The target is a DUF2789 domain-containing protein from Pseudomonadaceae: MEMPIHKLSTLFDQLGLKSDPASIDAFIGSHMLPDGIKVSEAPFWSPSQAALLKEELLDDADWAPIVDELNERLHPRH

The starting antibody Fv, numbered sequentially along each chain: VH: EVQLQQSGPELVRPGASMKISCKASGYTFTDYLMNWVKQSHGKNLEWIGLINPSNGRTSYNQKFKGKATLTVDKSSSTAYMELLSLTSEDSAVYYCARVDNRSPQDMRIDYWGQGTTLTVSS VL: QAVVTQESALTTSPGETVTLTCRSSTGAITTANVVNWVQEKPDHLFTGLIGGTSDRLPGVPARFSGSLIGDKAALTITGAQTEDEAIYFCALLINIQWVFGGGTKLTVL

Computed backbone of the complex, before any changes:
């Protein structure tokens, strides 16, 4: 009895990244994006990570909101 | 063996543009990012920008927007930096430097080109 | 604008232990930061030394070690050798931009 869980930590797992809360916060703190650059288009992804984000997760109704959440976290609020 | 071979030294006049090349060998060019760095007065390093060769995406130091343009040619495994509207302040040594981003949480600058000396003179 | 500060120069002797430091204007440097150390030897010979705060890059001698000391990153050379005379830069990733320190010139006499 296993349910898929879609949240930032499981997104980081899918990307092959350390997914504990401290590691997520550290990533966000060091990888803030300028306005106009979406997370899926960021320069720091490997080819496989970029393809996963752009071609699979953003086209998935369950994952797209989580990718959007990461995108919001990576942009300054004003 | 990883090597980054840059184009040779350049002497140019003010107002000109010029393009520095950085040919990569010994690894899969599209799997790593490429930094460009300016060294002034034999010491000060300034990051100019980076490019992801797999998709052409760039990030620039704001100081160099409008001065530098980063591109790649995947078929020749070569990164390029074009510098526009050159002045004496652009005289420096310029480097390409590879960035290992296979873990974006722990990006590493590992291999450097030999440098390209640019002299802008009247 | 983030500023990364290093000692401008240090002098040591062969066999001695020397520690170079790196401080960020944005706050304490922690394990959450992306920290690199780079060596420049004469004739513009740049070599990556340390990534991940403490991980030696391939081919880097074991006498080089990276760490955190208080709120700073540190590069320690244990048993300095004359060929270690060089300029050492730390580099931090801040908002996907690389910020280099001013570099420390290490003299080994």
């Amino acid at each position: 009895m296993e349910m898929p869980i879609h949240k930032l930590s499981t997104l980081f797992d899918q990307l092959g990244l350390k997914s504990d809360p401290a590691s997520i916060d550290a990533f966000i703190g060091s990888h803030m994006l300028p306005d106009g650059i979406k997370v899926s288009e960021a320069p720091f992804w490997s080819p496989s990570q970029a393809a996963l984000l752009k071609e699979e997760l953003l086209d998935d109704a369950d994952w797209a909101p989580i990718v959007d959440e990461l995108n919001e976290r990576l942009h300054p609020r004003h | 063996e990883v090597q980054l071979q840059q184009s040779g030294p350049e002497l140019v006049r003010p107002g000109a543009s010029m393009k520095i090349s950085c040919k990569a060998s010994g690894y899969t060019f599209t799997d790593y990012l490429m930094n460009w760095v300016k060294q002034s007065h034999g010491k000060n390093l300034e990051w100019i920008g980076l490019i992801n060769p797999s998709n052409g995406r760039t990030s620039y130091n704001q100081k160099f927007k409008g001065k530098a343009t980063l591109t790649v040619d995947k078929s020749s495994s070569t990164a390029y930096m074009e510098l526009l509207s050159l002045t004496s302040e652009d005289s420096a040594v310029y480097y390409c430097a590879r960035v290992d981003n296979r873990s974006p949480q722990d990006m590493r600058i590992d291999y450097w080109g030999q440098g390209t000396t640019l002299t802008v003179s009247s | 604008q983030a500023v990364v500060t290093q000692e401008s120069a240090l002098t040591t002797s062969p066999g001695e232990t020397v520690t170079l430091t790196c401080r960020s204007s944005t706050g304490a440097i922690t394990t959450a930061n992306v920290v690199n150390w780079v060596q420049e030897k004469p004739d513009h010979l740049f070599t990556g030394l340390i990534g991940g705060t403490s991980d030696r890059l391939p081919g880097v001698p074991a006498r080089f070690s990276g760490s955190l000391i208080g709120d700073k990153a540190a590069l320690t050379i244990t048993g300095a050798q004359t060929e270690d005379e060089a300029i050492y830069f730390c580099a931090l990733l801040i908002n996907i931009q690389w910020v280099f320190g001013g570099g420390t010139k290490l003299t080994v006499l």

All structures here, and all judgments of whether a mutation helps or hurts binding, are computed rather than measured.

## Variant 1

True or false: heavy-chain P to L at position 104, with light-chain L to Q at position 93, improves predicted binding over the starting baseline?

Result: False, it does far worse. Heavy-chain P104 nestles against target L17, W45 and Q49, and its backbone hydrogen-bonds to target H31, which light-chain L93 also touches. The variant cannot be placed reliably. Losing either proline's rigid ring or leucine's nonpolar surface could be responsible.

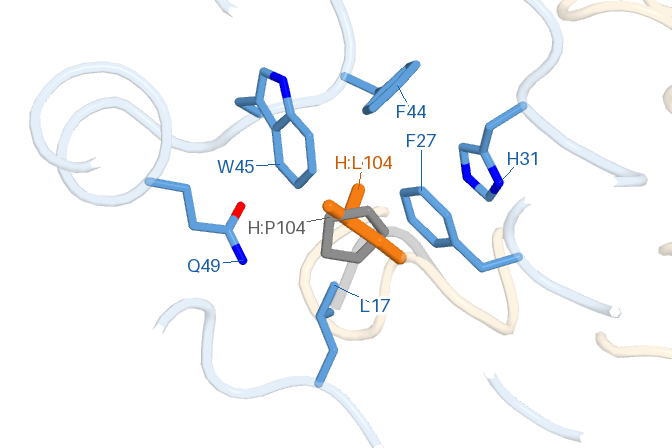
Heavy-chain P to L at position 104, with the old side chain gray, the new one orange, and target residues including L17, W45 and Q49 blue. Throughout, dashed lines are the polar contacts of just the one model drawn; the discussion ignores those that don't recur across predictions.

## Variant 2

Does light-chain I to H at position 96 make a better or worse predicted binder?

Result: A much worse one. Light-chain I96 lies against target H31, L33 and F44 and shares a backbone hydrogen bond with target S30. Histidine yields no dependable structure, perhaps because its polar ring suits this largely greasy patch poorly.

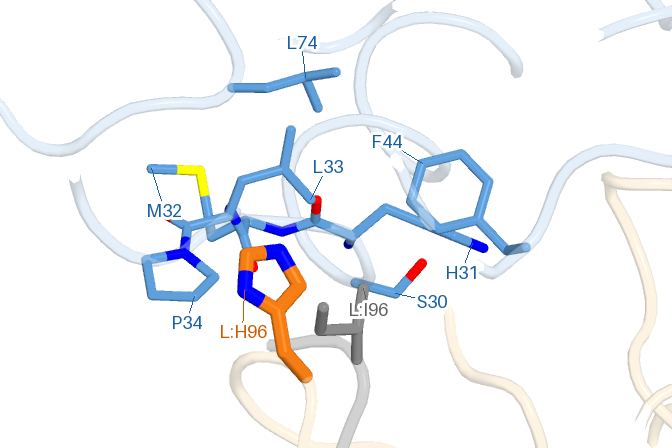
Light-chain I to H at position 96, overlaid on the baseline pose near target H31, L33 and F44.

## Variant 3

Is light-chain I to L at position 96 enhancing, neutral or detrimental for predicted affinity?

Result: Enhancing, and it becomes the baseline. Leucine keeps the contacts with target S30, H31 and F44 while trading target L33 for P43. Nearby, light-chain L93 gains contact with target S30, light-chain N95 moves its backbone bond from target S30 to G29, and light-chain A32 loosens from target A26. Branching farther from the backbone may give a better hydrophobic fit.

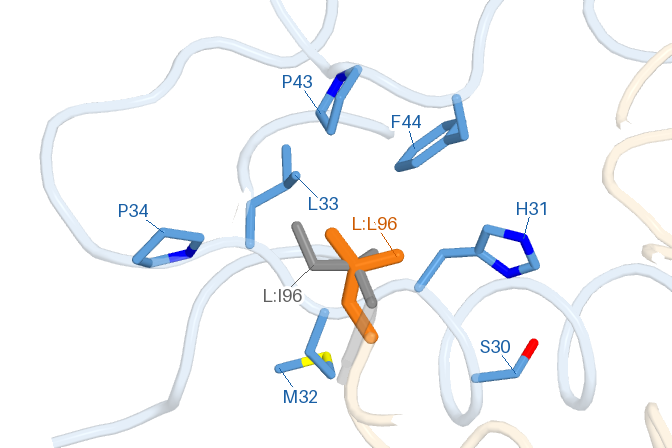
Light-chain I to L at position 96, with target H31, L33, P43 and F44.

## Variant 4

True or false: light-chain A to Y at position 32, with light-chain N to G at position 95, is predicted to outperform the baseline?

Result: True, and both carry forward. Alanine only grazes target A22 and A26, whereas tyrosine covers the target's helical A22, S23 and A26. Glycine gives up asparagine's contact with target M32 but keeps the backbone bond to target G29. The broader helix contact plausibly helps, though neither mutation is tested alone.

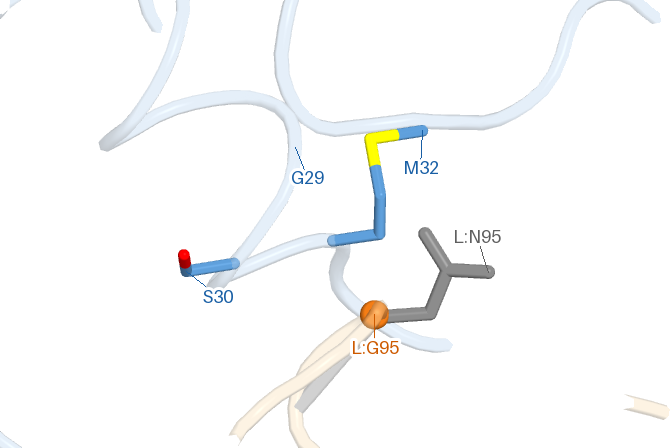
Light-chain N to G at position 95, with target G29, S30 and M32.

## Variant 5

Do light-chain I to Y at position 94 and G to V at position 95 make predicted binding better or worse?

Result: Worse. The binder shifts, with tyrosine brushing target P76 and valine meeting target M32, L33 and P34 in place of the bond to target G29. Despite new heavy-chain contacts, heavy-chain P104 loses its bond to target H31, and light-chain Y32 leaves target A22 and S23. The added contacts apparently cannot repay those losses.

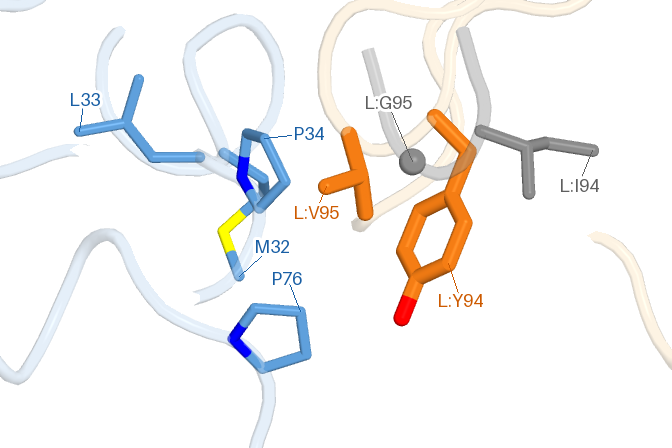
Light-chain G to V at position 95 and I to Y at position 94 near target M32, L33, P34 and P76, with the baseline overlaid on the new pose.

## Variant 6

How would you classify the predicted effect of heavy-chain N to E at position 101 with light-chain L to G at position 96?

Result: Strongly detrimental. Heavy-chain N101 hydrogen-bonds to the backbone of target F44, while light-chain L96 rests on target H31 and F44. No trustworthy pose emerges. Either mutation could hurt, since glutamate lacks asparagine's hydrogen-bond donor and glycine removes the hydrophobic side chain.

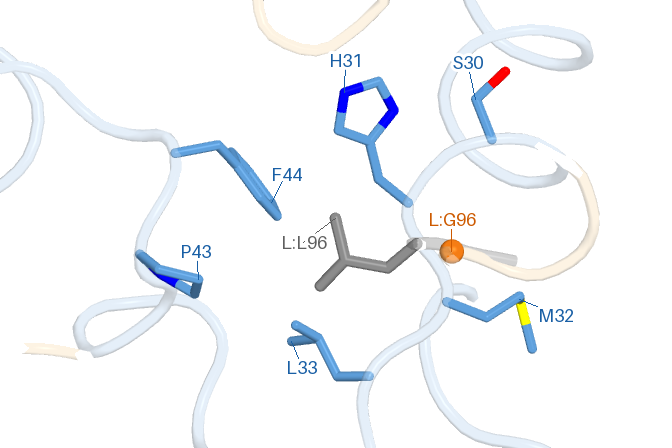
Light-chain L to G at position 96, overlaid on the baseline pose near target H31, P43 and F44.

## Variant 7

True or false: light-chain Y to P at position 32, with light-chain I to T at position 94, raises predicted affinity?

Result: False, it underperforms. Threonine hydrogen-bonds to the backbone of target G29, and light-chain G95 gains a backbone bond to target S30. Proline, however, merely skims target A26, suggesting that tyrosine's coverage of the helix is worth more than those bonds.

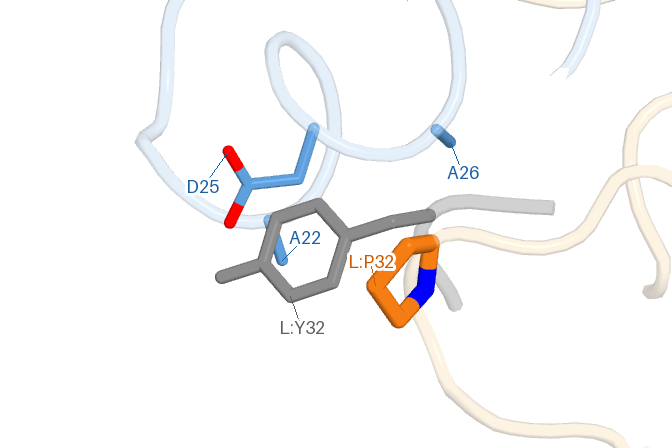
Light-chain Y to P at position 32 near target A22, D25 and A26, with the baseline overlaid on the new pose.

## Variant 8

Should we expect a better or worse binder from heavy-chain R to A at position 57?

Result: A better predicted binder, and the new baseline. Arginine touches target E41 and P43 and hydrogen-bonds to that glutamate's backbone, but it also sits near the target's positively charged K54. Alanine keeps only the target P43 contact. Relief from charge repulsion probably outweighs the lost bond.

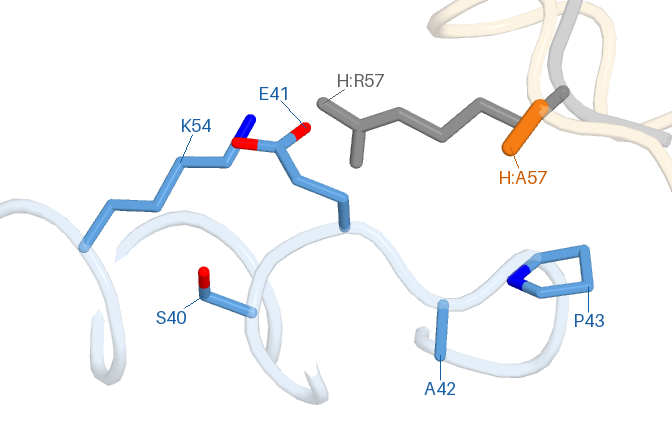
Heavy-chain R to A at position 57, with target E41, P43 and K54.

## Variant 9

Is heavy-chain S to I at position 59, with light-chain G to L at position 95, enhancing, neutral or detrimental?

Result: Strongly detrimental to predicted affinity. Isoleucine settles against target P34 and P43, while leucine reaches target M32 and retains the backbone bond to target G29. These apparent gains do not explain the drop.

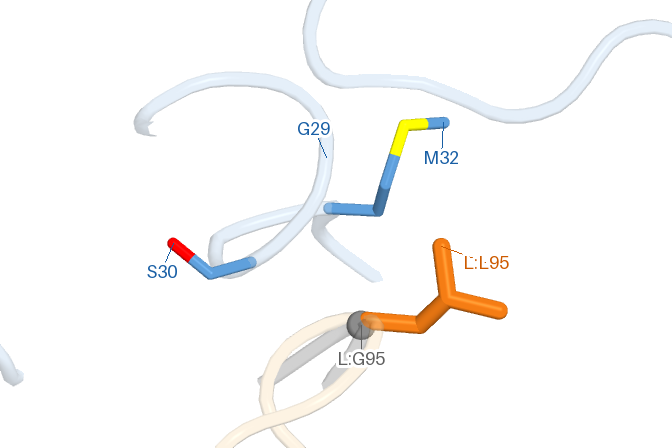
Light-chain G to L at position 95, with target G29, S30 and M32.

## Variant 10

True or false: light-chain L to N at position 96 beats the baseline in modelled binding?

Result: False, it does worse. The backbone bond to target S30 and the contact with target H31 survive, but asparagine leaves target P43 and F44 for M32. A polar amide seems a poor substitute for leucine, despite its similar size.

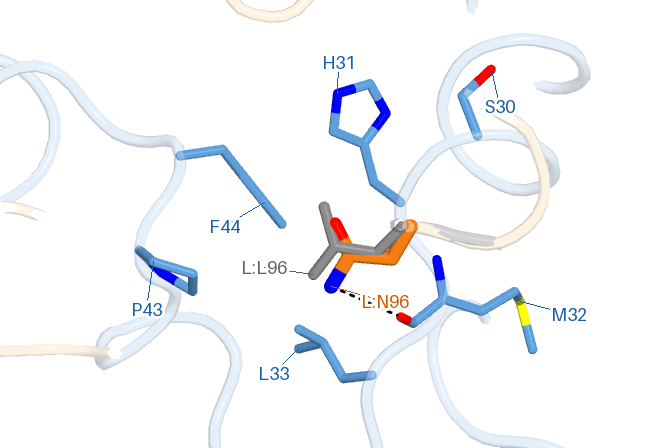
Light-chain L to N at position 96, with target H31, M32, P43 and F44.

## Variant 11

Does heavy-chain P to I at position 104, with light-chain L to I at position 96, make a better or worse predicted binder?

Result: A far worse one, with no reliable pose. Isoleucine at light-chain 96 is tolerated in the starting design, though inferior to leucine. Suspicion therefore falls mainly on losing proline's fit against target L17, W45 and Q49, but this pair cannot prove it.

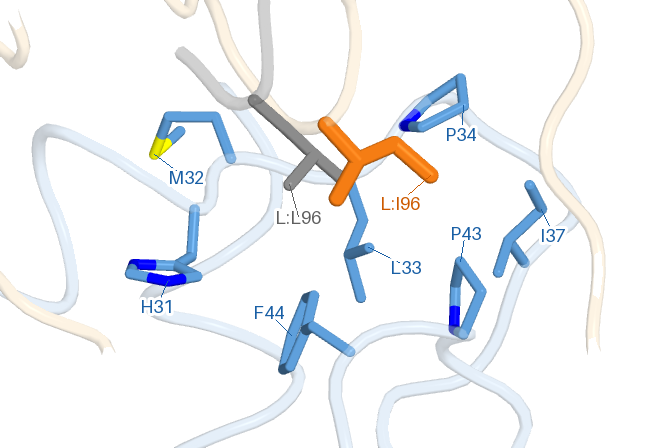
Light-chain L to I at position 96, with target H31, L33, P43 and F44.

## Variant 12

How would you classify heavy-chain S to F at position 103 for computed affinity?

Result: Strongly detrimental. Neither residue makes lasting contact with the target. Next door, heavy-chain P104 gains target K18 but loses target L17, W45 and the bond to H31. In this setting, the bulky ring appears to unseat the loop without finding a place of its own.

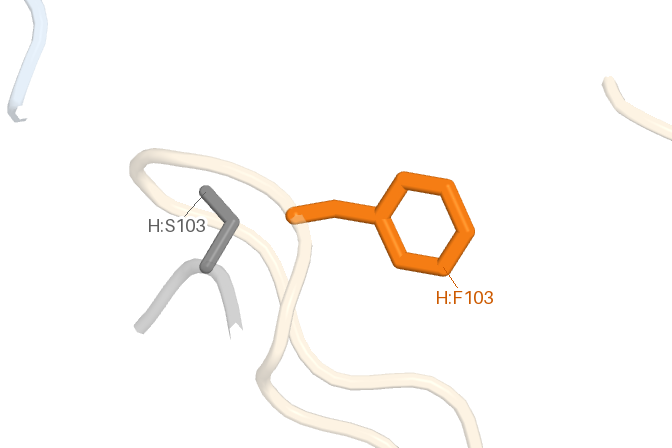
Heavy-chain S to F at position 103, with no target residue near enough to show.

## Variant 13

True or false: heavy-chain P to T at position 104 strengthens predicted binding?

Result: False, it falls far behind. Threonine holds none of proline's contacts. Although some form elsewhere, the light chain also loses its Y32, L93 and G95 contacts with target S23, H31 and G29, respectively. This lone mutation suggests that proline both supplies a nonpolar surface and shapes the loop.

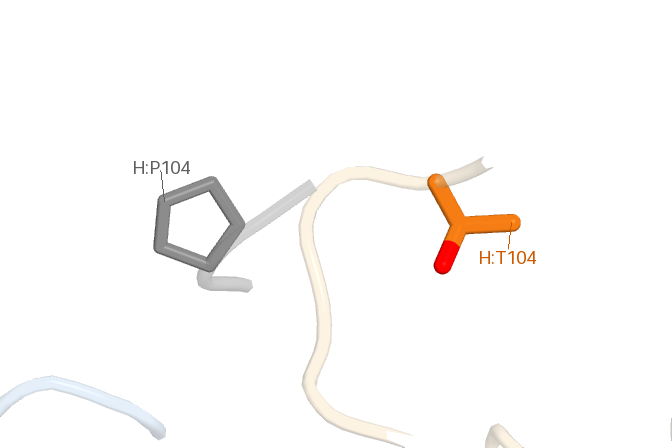
Heavy-chain P to T at position 104, with the baseline overlaid on the new pose and no target residue in range.

## Variant 14

Do heavy-chain S to F at position 103 and M to E at position 107 give a better or worse predicted binder?

Result: A better one, and both join the baseline. Phenylalanine lies against target L17 and K18, and glutamate replaces methionine's contact with target F44 by a hydrogen bond to target H31. Heavy-chain P104 keeps its contacts and adds target F27.

The same phenylalanine does badly alone in variant 12, so glutamate may hold the loop where the ring can reach the target. Whether glutamate helps by itself is untested.

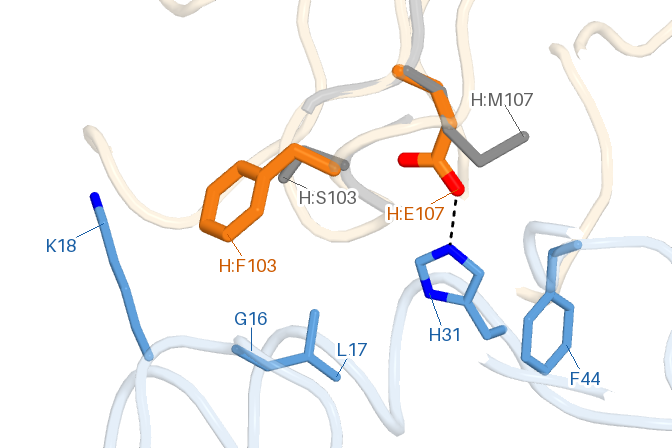
Heavy-chain M to E at position 107 and S to F at position 103, with target L17, K18, H31 and F44.

## Variant 15

Is light-chain L to E at position 96 enhancing, neutral or detrimental?

Result: Strongly detrimental to predicted binding. Leucine sits against target H31, P43 and F44, and its replacement leaves the complex uncertain. Stripping water from a charged group to fit this mostly nonpolar patch is probably too costly.

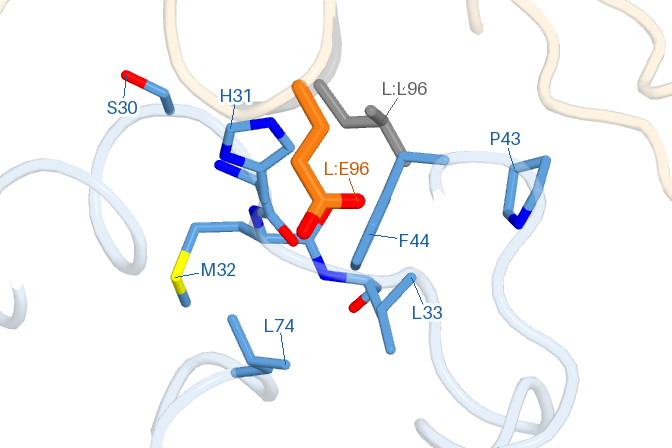
Light-chain L to E at position 96, overlaid on the baseline pose near target H31, P43 and F44.

## Variant 16

True or false: heavy-chain A to I at position 57, with heavy-chain Q to K at position 105, is predicted to outperform the baseline?

Result: False, it does far worse and cannot be positioned reliably. Heavy-chain Q105 contacts target L17, K18 and F27 and hydrogen-bonds to the backbone of K18. Lysine might repel target K18, or isoleucine might crowd target P43, and the two effects cannot be separated.

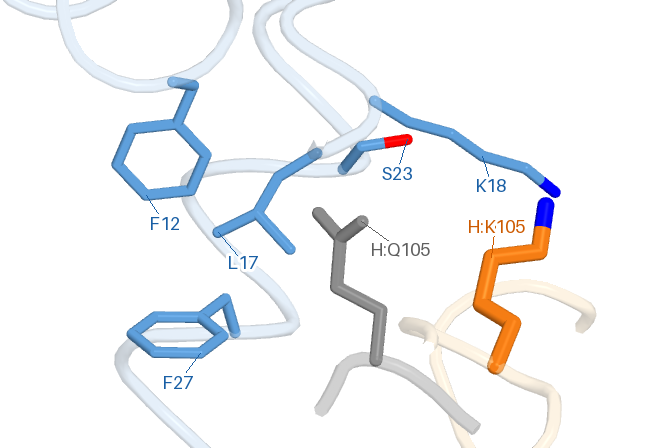
Heavy-chain Q to K at position 105, overlaid on the baseline pose near target L17, K18 and F27.

## Variant 17

Does heavy-chain E to T at position 107, with light-chain G to Y at position 95, make predicted binding better or worse?

Result: Much worse, with no dependable structure. Threonine may be too short to reach target H31, while tyrosine may disturb the backbone approach to target G29. Either could account for the loss.

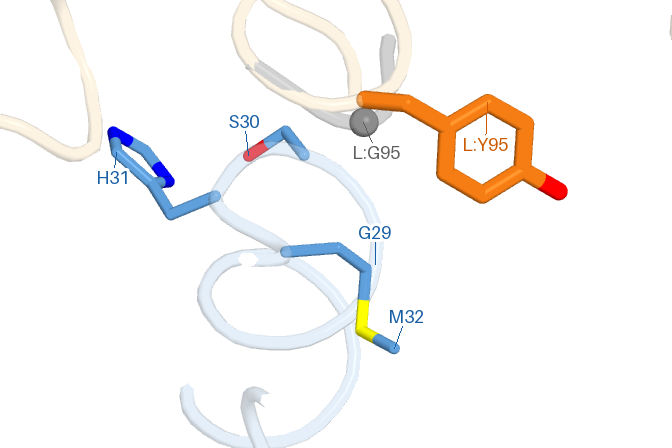
Light-chain G to Y at position 95, with target G29, S30, H31 and M32.

## What this target wants

The best design is variant 14, predicted to bind far better than the start. It carries heavy-chain A57, F103 and E107 with light-chain Y32, G95 and L96.

Its sequence: VH: EVQLQQSGPELVRPGASMKISCKASGYTFTDYLMNWVKQSHGKNLEWIGLINPSNGATSYNQKFKGKATLTVDKSSSTAYMELLSLTSEDSAVYYCARVDNRFPQDERIDYWGQGTTLTVSS VL: QAVVTQESALTTSPGETVTLTCRSSTGAITTYNVVNWVQEKPDHLFTGLIGGTSDRLPGVPARFSGSLIGDKAALTITGAQTEDEAIYFCALLIGLQWVFGGGTKLTVL

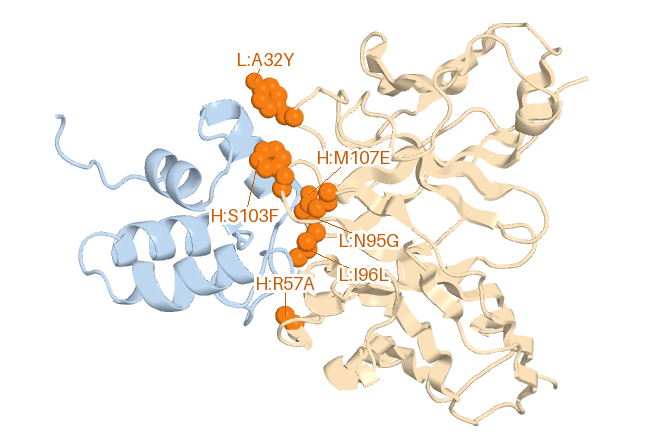
The final complex, with the target pale blue, the binder pale orange and side chains changed from the start as orange spheres.

In the heavy chain, the predictions favor a rigid P104 against target L17, F27, W45 and Q49. Around it, the amides of heavy-chain N52, N101 and Q105 hydrogen-bond to the target backbone. Aromatic heavy-chain F103 is favored when accompanied by E107, which bonds to target H31. At heavy-chain 57, a small neutral alanine keeps contact with target P43 without bringing positive charge near target K54.

In the light chain, they favor hydrophobic L96 against target H31, P43 and F44. They also favor a broad Y32 ring on the target helix and a minimal G95 beside target G29, though the evidence for both comes from paired mutations.

The predictions argue against replacing heavy-chain P104, putting polar or charged residues at light-chain 96, and probably adding bulk at light-chain 95. Extra contacts alone are a poor guide, especially when they displace the ones the loops already make.